# Nanobody design review: glycine cleavage system H protein

The target was the glycine cleavage system H protein from Agaricomycetes incertae sedis.

Target sequence: MAARLIPRVFSAGLAPRASFQFAHATARSQFLSMRAIATKKYTPEHEWVLYDDATKIGTISITDYAQKALGDVVFVELPAIGTELAQGDNIGAVESVKAASDIYAPISGKIIEVNKGLDDKPGLLNADPEGEGWLCKIEASKPEEIDSLLDEAAYKQLCEEGHQE

Starting nanobody, numbered sequentially like the target: QVQLQESGGGLVQAGGSLRLSCAVSGSISIISDMDWYRQAPGKQRELVASLYLNGVTDYADSVKGRFTITRDNAKNTVYLQMNSLKPEDTAVYYCHARVILPSPIFRAGDYWGQGTQVTVSS

A model of the two together, with the target as the first chain:
Amino acid sequence: MAARLIPRVFSAGLAPRASFQFAHATARSQFLSMRAIATKKYTPEHEWVLYDDATKIGTISITDYAQKALGDVVFVELPAIGTELAQGDNIGAVESVKAASDIYAPISGKIIEVNKGLDDKPGLLNADPEGEGWLCKIEASKPEEIDSLLDEAAYKQLCEEGHQE
Amino acid sequence: QVQLQESGGGLVQAGGSLRLSCAVSGSISIISDMDWYRQAPGKQRELVASLYLNGVTDYADSVKGRFTITRDNAKNTVYLQMNSLKPEDTAVYYCHARVILPSPIFRAGDYWGQGTQVTVSS
Repeated sequence: MAARLIPRVFSAGLAPRASFQFAHATARSQFLSMRAIATKKYTPEHEWVLYDDATKIGTISITDYAQKALGDVVFVELPAIGTELAQGDNIGAVESVKAASDIYAPISGKIIEVNKGLDDKPGLLNADPEGEGWLCKIEASKPEEIDSLLDEAAYKQLCEEGHQE
Repeated sequence: QVQLQESGGGLVQAGGSLRLSCAVSGSISIISDMDWYRQAPGKQRELVASLYLNGVTDYADSVKGRFTITRDNAKNTVYLQMNSLKPEDTAVYYCHARVILPSPIFRAGDYWGQGTQVTVSS
């Protein structure tokens, strides 16, 4: 078996304990009670996840960098609702006129929703990859894995270094 | 194509130290994650240490504080420094890497080394 089943949170165990719940004494309660905090993270495989820490639901798609590299998207293979995945598992694929890319799960969890609009309009991935071009939603089973992902600055730096080649 | 080569295993007395190396070679775009696993006789392979691209590390409870995973990106090499070794650390140690292959397709691959034996005597 080549697939990796790694809990990617050993050294990040302090972050979940401190980051979300530790602000309890100083938080402005009205503000926090009205909206969930969403965190956007990136993978080296060119996915983004927008993670809502209140619901533990992540919205997933490919990045603007990835859609530009692929060109005009003609087909999207979406995962089945109910599929349970480990971080890094294949969840689908995007095919363009000149290339194809596999899509991998940024975090572990269960697929609860897919964007069926991509069946009819796969070009949404080109037009609005980080908005209407969302692929699927996952209910996280290991929320601490968010800490193992790249923030926007680190991801943009990775793209600049790889793109120059 | 992509190949992982471990080295640095051997026989060591309890309380001693070893440093394992895993060099990644071949045509690669990015090495995203690098890990060490081990498999003791009669047991399933278990994760020992992980090093993510953003620098976050994870360790199994049984080795935390004794083992340190690091990488040298210029050499595409990951290391496992193993200190205060115990007989129960005896196992075959495997390197694993998740890599992004170069063009034209964005594909991740999971690659394993052949393993290196670590034996800790009392």

All structures and binding effects here were computed, and would need experiments to confirm them.

## CDR2 and the surface around target Ser148

With Val56Leu+Thr57Asn+Tyr59Arg introduced, predicted affinity fell sharply, and the starting design remained the parent sequence. Binder Val56 had only grazed target Asp147, and the other two residues had no stable contacts. The variant could not be placed reliably on the target, which the few original contacts did not explain.

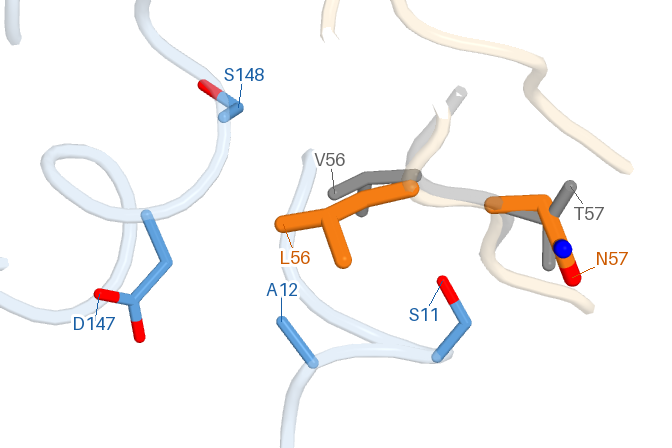
Val56Leu and Thr57Asn laid onto the earlier pose near target Asp147 and Ser148, with old side chains gray, new ones orange and target residues blue. Here and below, any dashes link polar atoms that lie close in one sampled model; some don't hold up in repeat predictions, and the text doesn't count them.

The Asp33Arg+Tyr52Phe variant was predicted to bind much more tightly and became the parent sequence. Binder Phe52 kept the tyrosine's contact with target Ser148 and added Gln87, which Arg33 also brushed. The pose shifted: binder Ser32 gained a hydrogen bond to target Glu45, while Arg98 lost its salt bridge there. Shedding the hydroxyl may have let the ring settle better, but neither edit was tested alone.

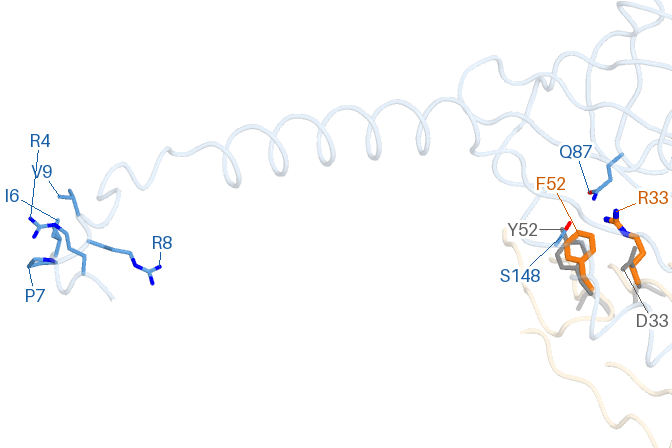
Tyr52Phe and Asp33Arg with target Gln87, Ser148 and nearby N-terminal residues.

## The target loops at Glu45, Gly88 and Leu149

Benchmarked against the parent sequence, Arg98Leu+Ile100Trp ranked far lower for predicted binding and was dropped. Binder Arg98 had hydrogen-bonded to the backbone of target Gly88 and lain against Tyr104, while Ile100 met Glu45. No dependable pose emerged. Leucine cannot supply that hydrogen bond, and tryptophan may have been too bulky.

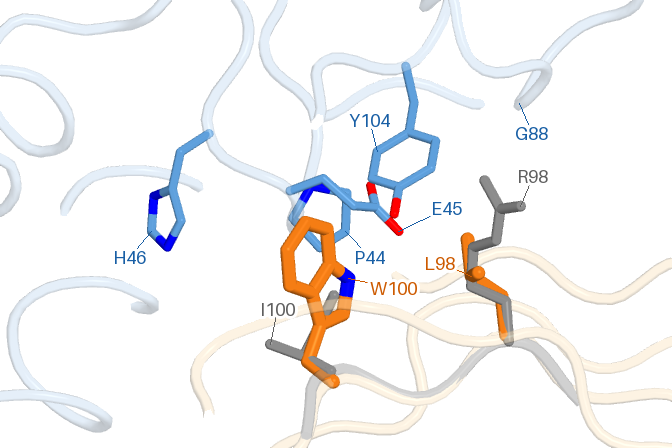
Ile100Trp and Arg98Leu laid onto the earlier pose beside target Glu45, Gly88 and Tyr104.

With Ser32Asn+Asn54Thr+Asp58Asn, modelled affinity fell, and the edits were not kept. Binder Asn32 preserved the serine's contacts, and position 58 stayed clear of the target. Binder Asn54 had hydrogen-bonded to the backbone of target Asp147, Ser148 and Leu149, whereas threonine kept only the Ser148 bond and leaned on Leu149 and Leu150. That thinner network probably mattered, even though binder Arg98 regained its salt bridge to target Glu45.

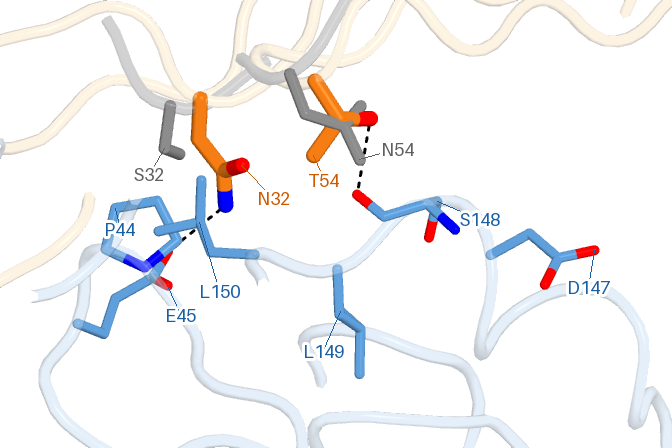
Asn54Thr and Ser32Asn with target Pro44, Glu45 and Asp147 through Leu150.

The Pro104Glu+Arg107Asn+Ala108Ser variant was predicted to bind more tightly and became the parent sequence. Binder positions 104 and 107 had no stable contacts before or after. Binder Ala108 had rested against target Tyr104, and serine hydrogen-bonded to it, while Ile100 lost contact with Glu45. The added hydroxyl was a plausible contributor, though the other edits could have altered the shape of CDR3.

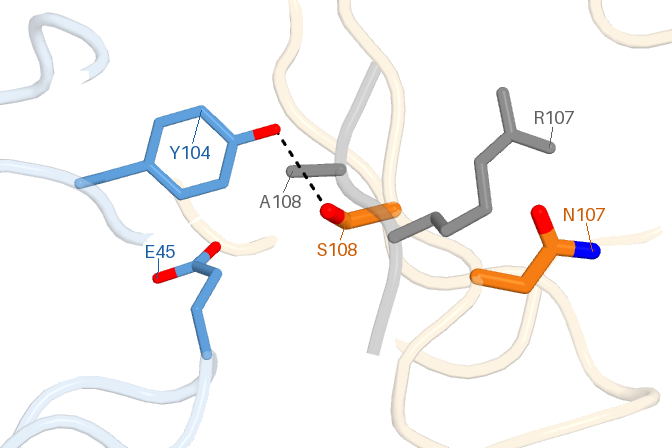
Ala108Ser and Arg107Asn near target Glu45 and Tyr104.

Asn54Phe+Ile100Met ranked far below the parent sequence for predicted binding and was set aside. The complex could not be modelled with confidence. Phenylalanine has no polar group to replace binder Asn54's bonds to the target backbone, and flexible methionine may have fitted target Pro44 less well than Ile100 had.

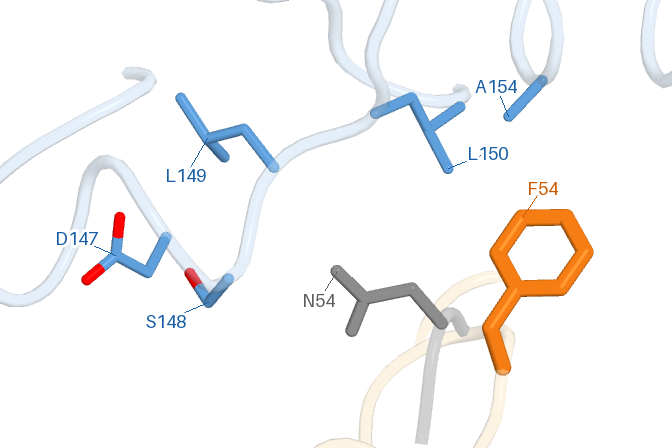
Asn54Phe beside target Asp147 through Leu150 and Ala154.

Introducing Asn54Gln+Asp58Val+Arg98Tyr lowered expected affinity greatly, so the parent sequence stood. The edits changed three polar links: binder Asn54 to the target backbone around Ser148, Asp58's salt bridge to Lys142, and Arg98 to Gly88. Glutamine retains an amide but holds it one carbon farther out. With no reliable pose, the effects could not be separated.

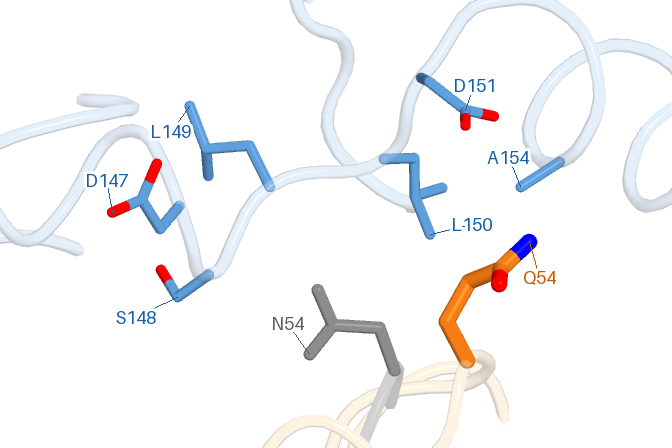
Asn54Gln beside target Asp147 through Asp151 and Ala154.

The Arg33Leu+Arg98Leu variant was predicted to bind much more weakly and was discarded. In the parent sequence, these binder arginines hydrogen-bonded to the backbone of target Gln87 and Gly88, respectively. The variant had no convincing placement, suggesting that this loop needed hydrogen-bond donors that leucine could not provide.

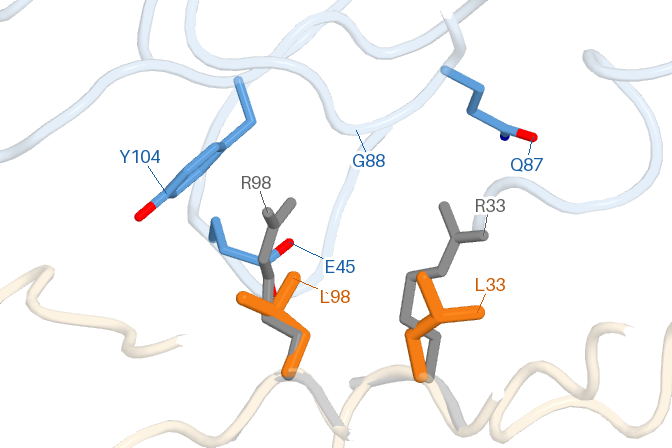
Arg98Leu and Arg33Leu laid onto the earlier pose near target Glu45, Gln87, Gly88 and Tyr104.

## Target Pro44 and the neighbouring surfaces

Ser32Gly+Leu53Phe ranked lower than the parent sequence for predicted binding and was not retained. Binder Phe53 extended the leucine's contact with target Pro44 to Leu150 and Leu158. Gly32, however, gave up the hydrogen bond to target Glu45 and only skimmed Pro44. The added hydrophobic contact apparently did not compensate, or the ring itself fitted poorly.

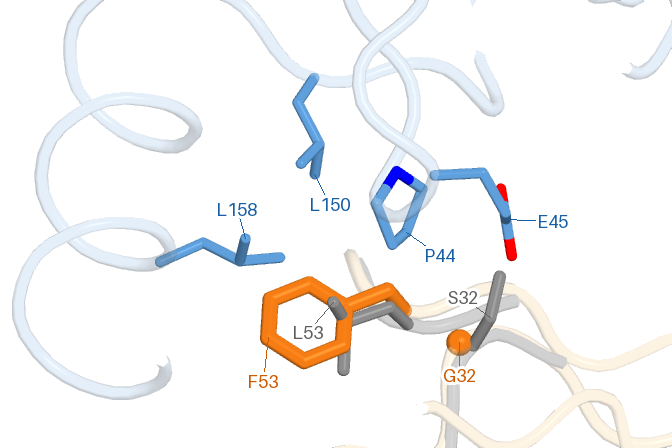
Leu53Phe and Ser32Gly with target Pro44, Glu45, Leu150 and Leu158.

With Phe52Gln+Ile105Gln, computed affinity dropped steeply, and the parent sequence was kept. Binder Phe52 had lain against target Gln87 and Ser148, and Ile105 against His46, Tyr65 and Ala69. Polar glutamines probably weakened both patches of nonpolar contact, and no trustworthy pose remained.

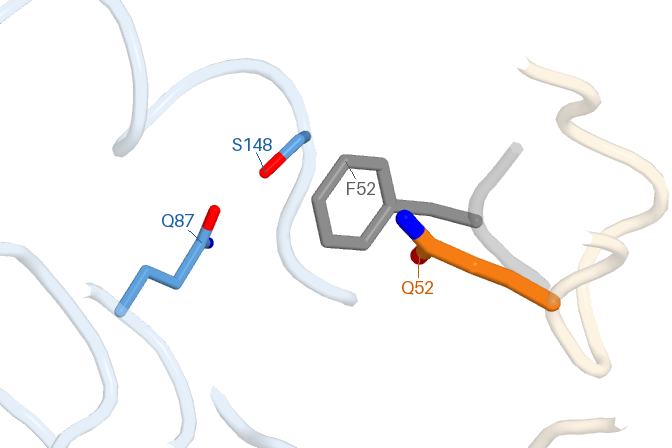
Phe52Gln beside target Gln87 and Ser148.

The Ser32Val+Gly109Gln variant was predicted to bind more tightly and became the parent sequence. Binder Val32 traded a hydrogen bond for close contact with target Glu45 and still met Pro44; position 109 had no stable contact either way.

Elsewhere, binder Ser108 moved its side-chain hydrogen bond from target Tyr104 to Glu45, Asn107 bonded to the Asp102 backbone, and Ile100 regained Glu45. Binder Asp58 lost its salt bridge to target Lys142, and Arg98 left Glu45. Valine may have filled the space better while serine took over the polar role, but no variant isolated this.

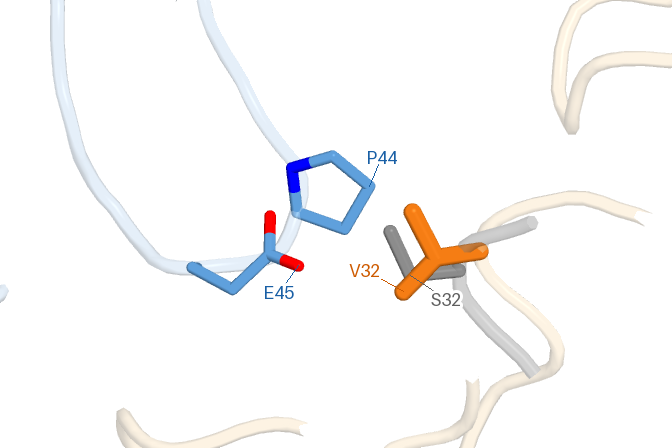
Ser32Val against target Pro44 and Glu45.

Against the parent sequence, Leu53Ile+Asn54Tyr+Asn107Tyr ranked far lower for predicted binding and was dropped. Binder Ile53 kept target Pro44 and Leu150. Tyr54 lay against target Leu150 and Ala154, and Tyr107 against Ala100, Ser101 and Asp102, but both lost the asparagines' hydrogen bonds to the target backbone. Aromatic contact seemed a poor substitute.

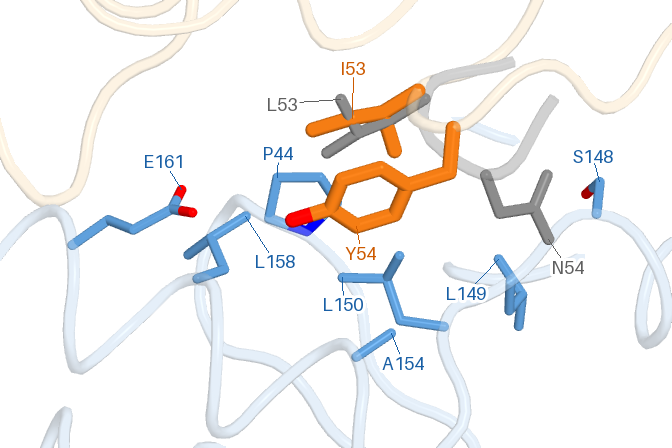
Asn54Tyr and Leu53Ile with target Pro44, Ser148 through Leu150, Ala154 and Leu158.

## The target's Ala66–Leu70 helix and the central contacts

With Ile30Thr+Val32Tyr+Phe106Leu, predicted affinity fell substantially, leaving the parent sequence unchanged. Binder Thr30 retained little of the contact with target Leu158, while Tyr32 still met Pro44 and Glu45. Leu106 kept target Ala66, Leu70 and Ser101, adding His46 and a backbone bond to Ser101 but losing Ala69.

Binder Leu53, Arg98 and Ser108 also lost contacts, although Asp58 regained target Lys142. Smaller side chains at 30 and 106, or crowding at 32, may have unsettled the fit.

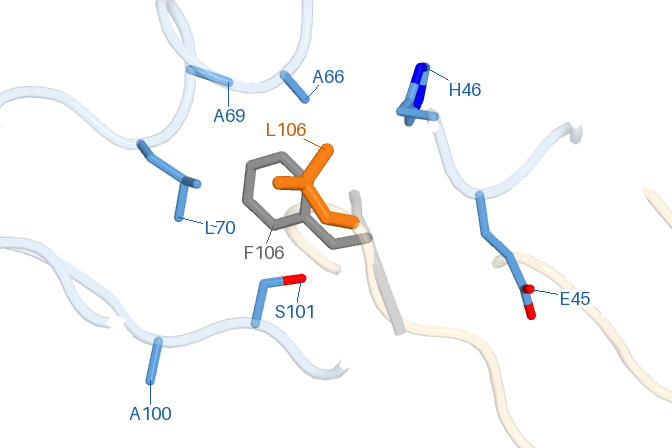
Phe106Leu among target His46, Ala66, Ala69, Leu70 and Ser101.

The Val32Asp+Leu53Gly variant was expected to bind far more weakly and was discarded. Both original binder residues had covered target Pro44, with Leu53 also reaching Leu150. The variant's placement was uncertain. Glycine removed a hydrophobic side chain, and aspartate probably put negative charge too near target Glu45.

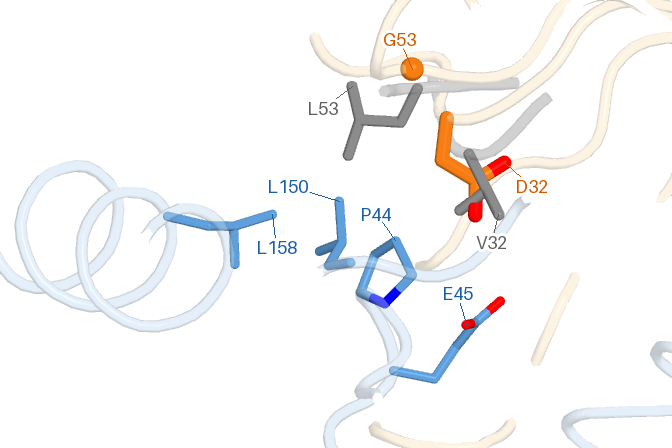
Val32Asp and Leu53Gly laid onto the earlier pose near target Pro44, Glu45, Leu150 and Leu158.

Asn54Gly+Phe106Tyr ranked far beneath the parent sequence for modelled binding and was not kept. Binder Tyr106 preserved the phenylalanine's contacts and added hydrogen bonds to the backbone of target Ala69 and Leu70, while Val56 picked up Asp147. Gly54 had no lasting contact. Losing the asparagine's network was the likelier cause, though burying the new hydroxyl could also have carried a cost.

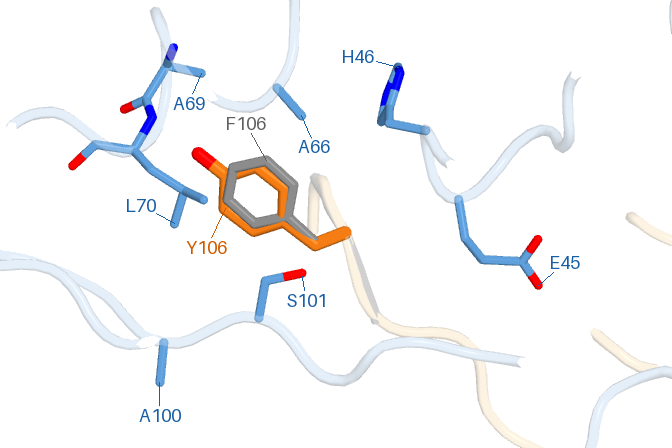
Phe106Tyr among target His46, Ala66, Ala69, Leu70 and Ser101.

Introducing Val32Ser+Phe52Arg cut computed affinity sharply, and the parent sequence stayed. Binder Ser32 touched target Pro44 but no longer Glu45. Arg52 hydrogen-bonded to target Gln87 and Ser148, yet lost the ring's close fit against Gln87. Since serine at 32 had served in earlier parents, the arginine was the stronger suspect.

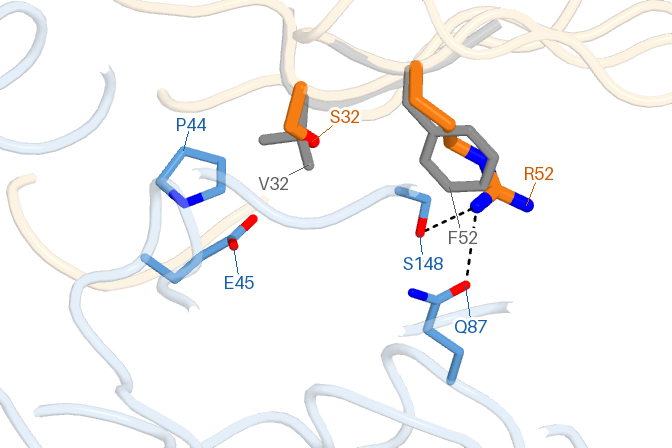
Phe52Arg and Val32Ser with target Pro44, Glu45, Gln87 and Ser148.

The Leu53Tyr+Ser108Asn variant was predicted to bind much more weakly and was set aside. Binder Tyr53 kept target Pro44 and Leu150. Asn108 still hydrogen-bonded to target Glu45 but lost the close fit there and the backbone bond to Tyr104.

Despite a few gains elsewhere, binder Val32 left target Pro44, Phe52 left Ser148, and Asn54 lost its bond to the Asp147 backbone. The larger side chains may have displaced their neighbours.

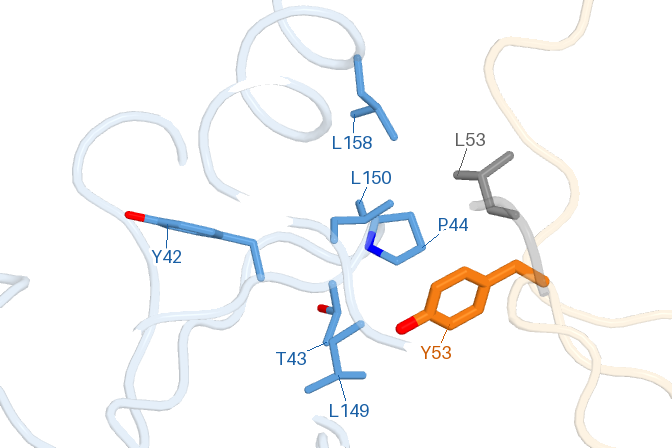
Leu53Tyr near target Tyr42, Pro44, Leu150 and Leu158.

Compared with the parent sequence, Arg33Glu+Arg98Asn ranked far lower for predicted binding and was dropped. Binder Arg33 had only brushed target Gln87, while Arg98 held the Gly88 backbone. No credible pose was found. Asparagine was probably too short to reach, and glutamate added negative charge facing an already acidic surface.

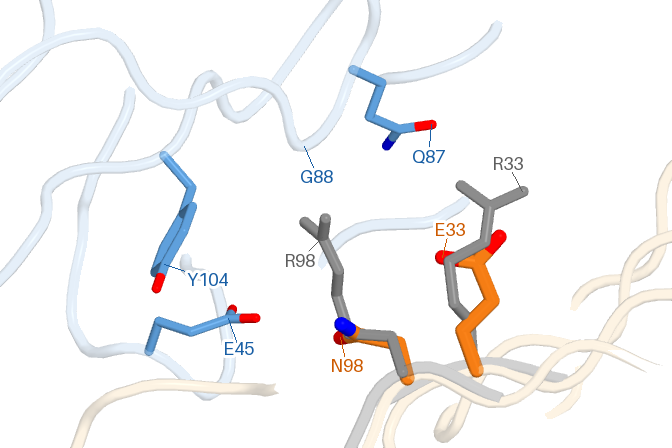
Arg98Asn and Arg33Glu laid onto the earlier pose near target Glu45, Gln87, Gly88 and Tyr104.

## The overall interface

The best design carried Ser32Val+Asp33Arg+Tyr52Phe+Pro104Glu+Arg107Asn+Ala108Ser+Gly109Gln. It was predicted to bind far better than the starting nanobody, with a confidently modelled interface.

Final sequence: QVQLQESGGGLVQAGGSLRLSCAVSGSISIIVRMDWYRQAPGKQRELVASLFLNGVTDYADSVKGRFTITRDNAKNTVYLQMNSLKPEDTAVYYCHARVILPSEIFNSQDYWGQGTQVTVSS

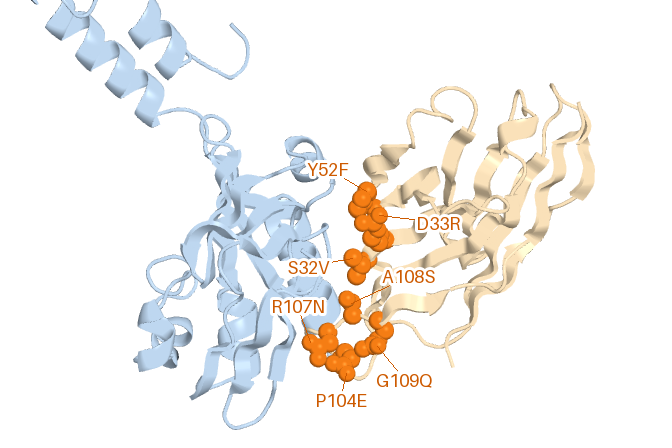
The final complex, with the target pale blue, the binder pale orange and side chains that differ from the start as orange spheres.

Every variant combined edits, so preferences at single positions remain inferences. The predictions most consistently favored two polar anchors on the binder: Asn54, bonding to the backbone of target Asp147 through Leu149, and Arg98, reaching the Gly88 backbone. Every variant that replaced either fared worse. They also favored Arg33 near target Gln87 and small polar residues in CDR3, with Asn107 at target Asp102 and Ser108 at Glu45 and Tyr104.

Around these, the predictions favored medium-sized aliphatic side chains: binder Val32, Leu53 and Ile100 around target Pro44, and Ile30 against Leu158. Phenylalanine was favored at binder 52, against target Gln87 and Ser148, and at 106, against the Ala66–Leu70 helix.

The predictions argued against exchanging the anchors for hydrophobic bulk, placing glutamine or arginine at binder 52, putting rings or glycine at 53, and introducing acids at 32 or 33. Extra hydrogen bonds or salt bridges did not make up for a disturbed fit elsewhere.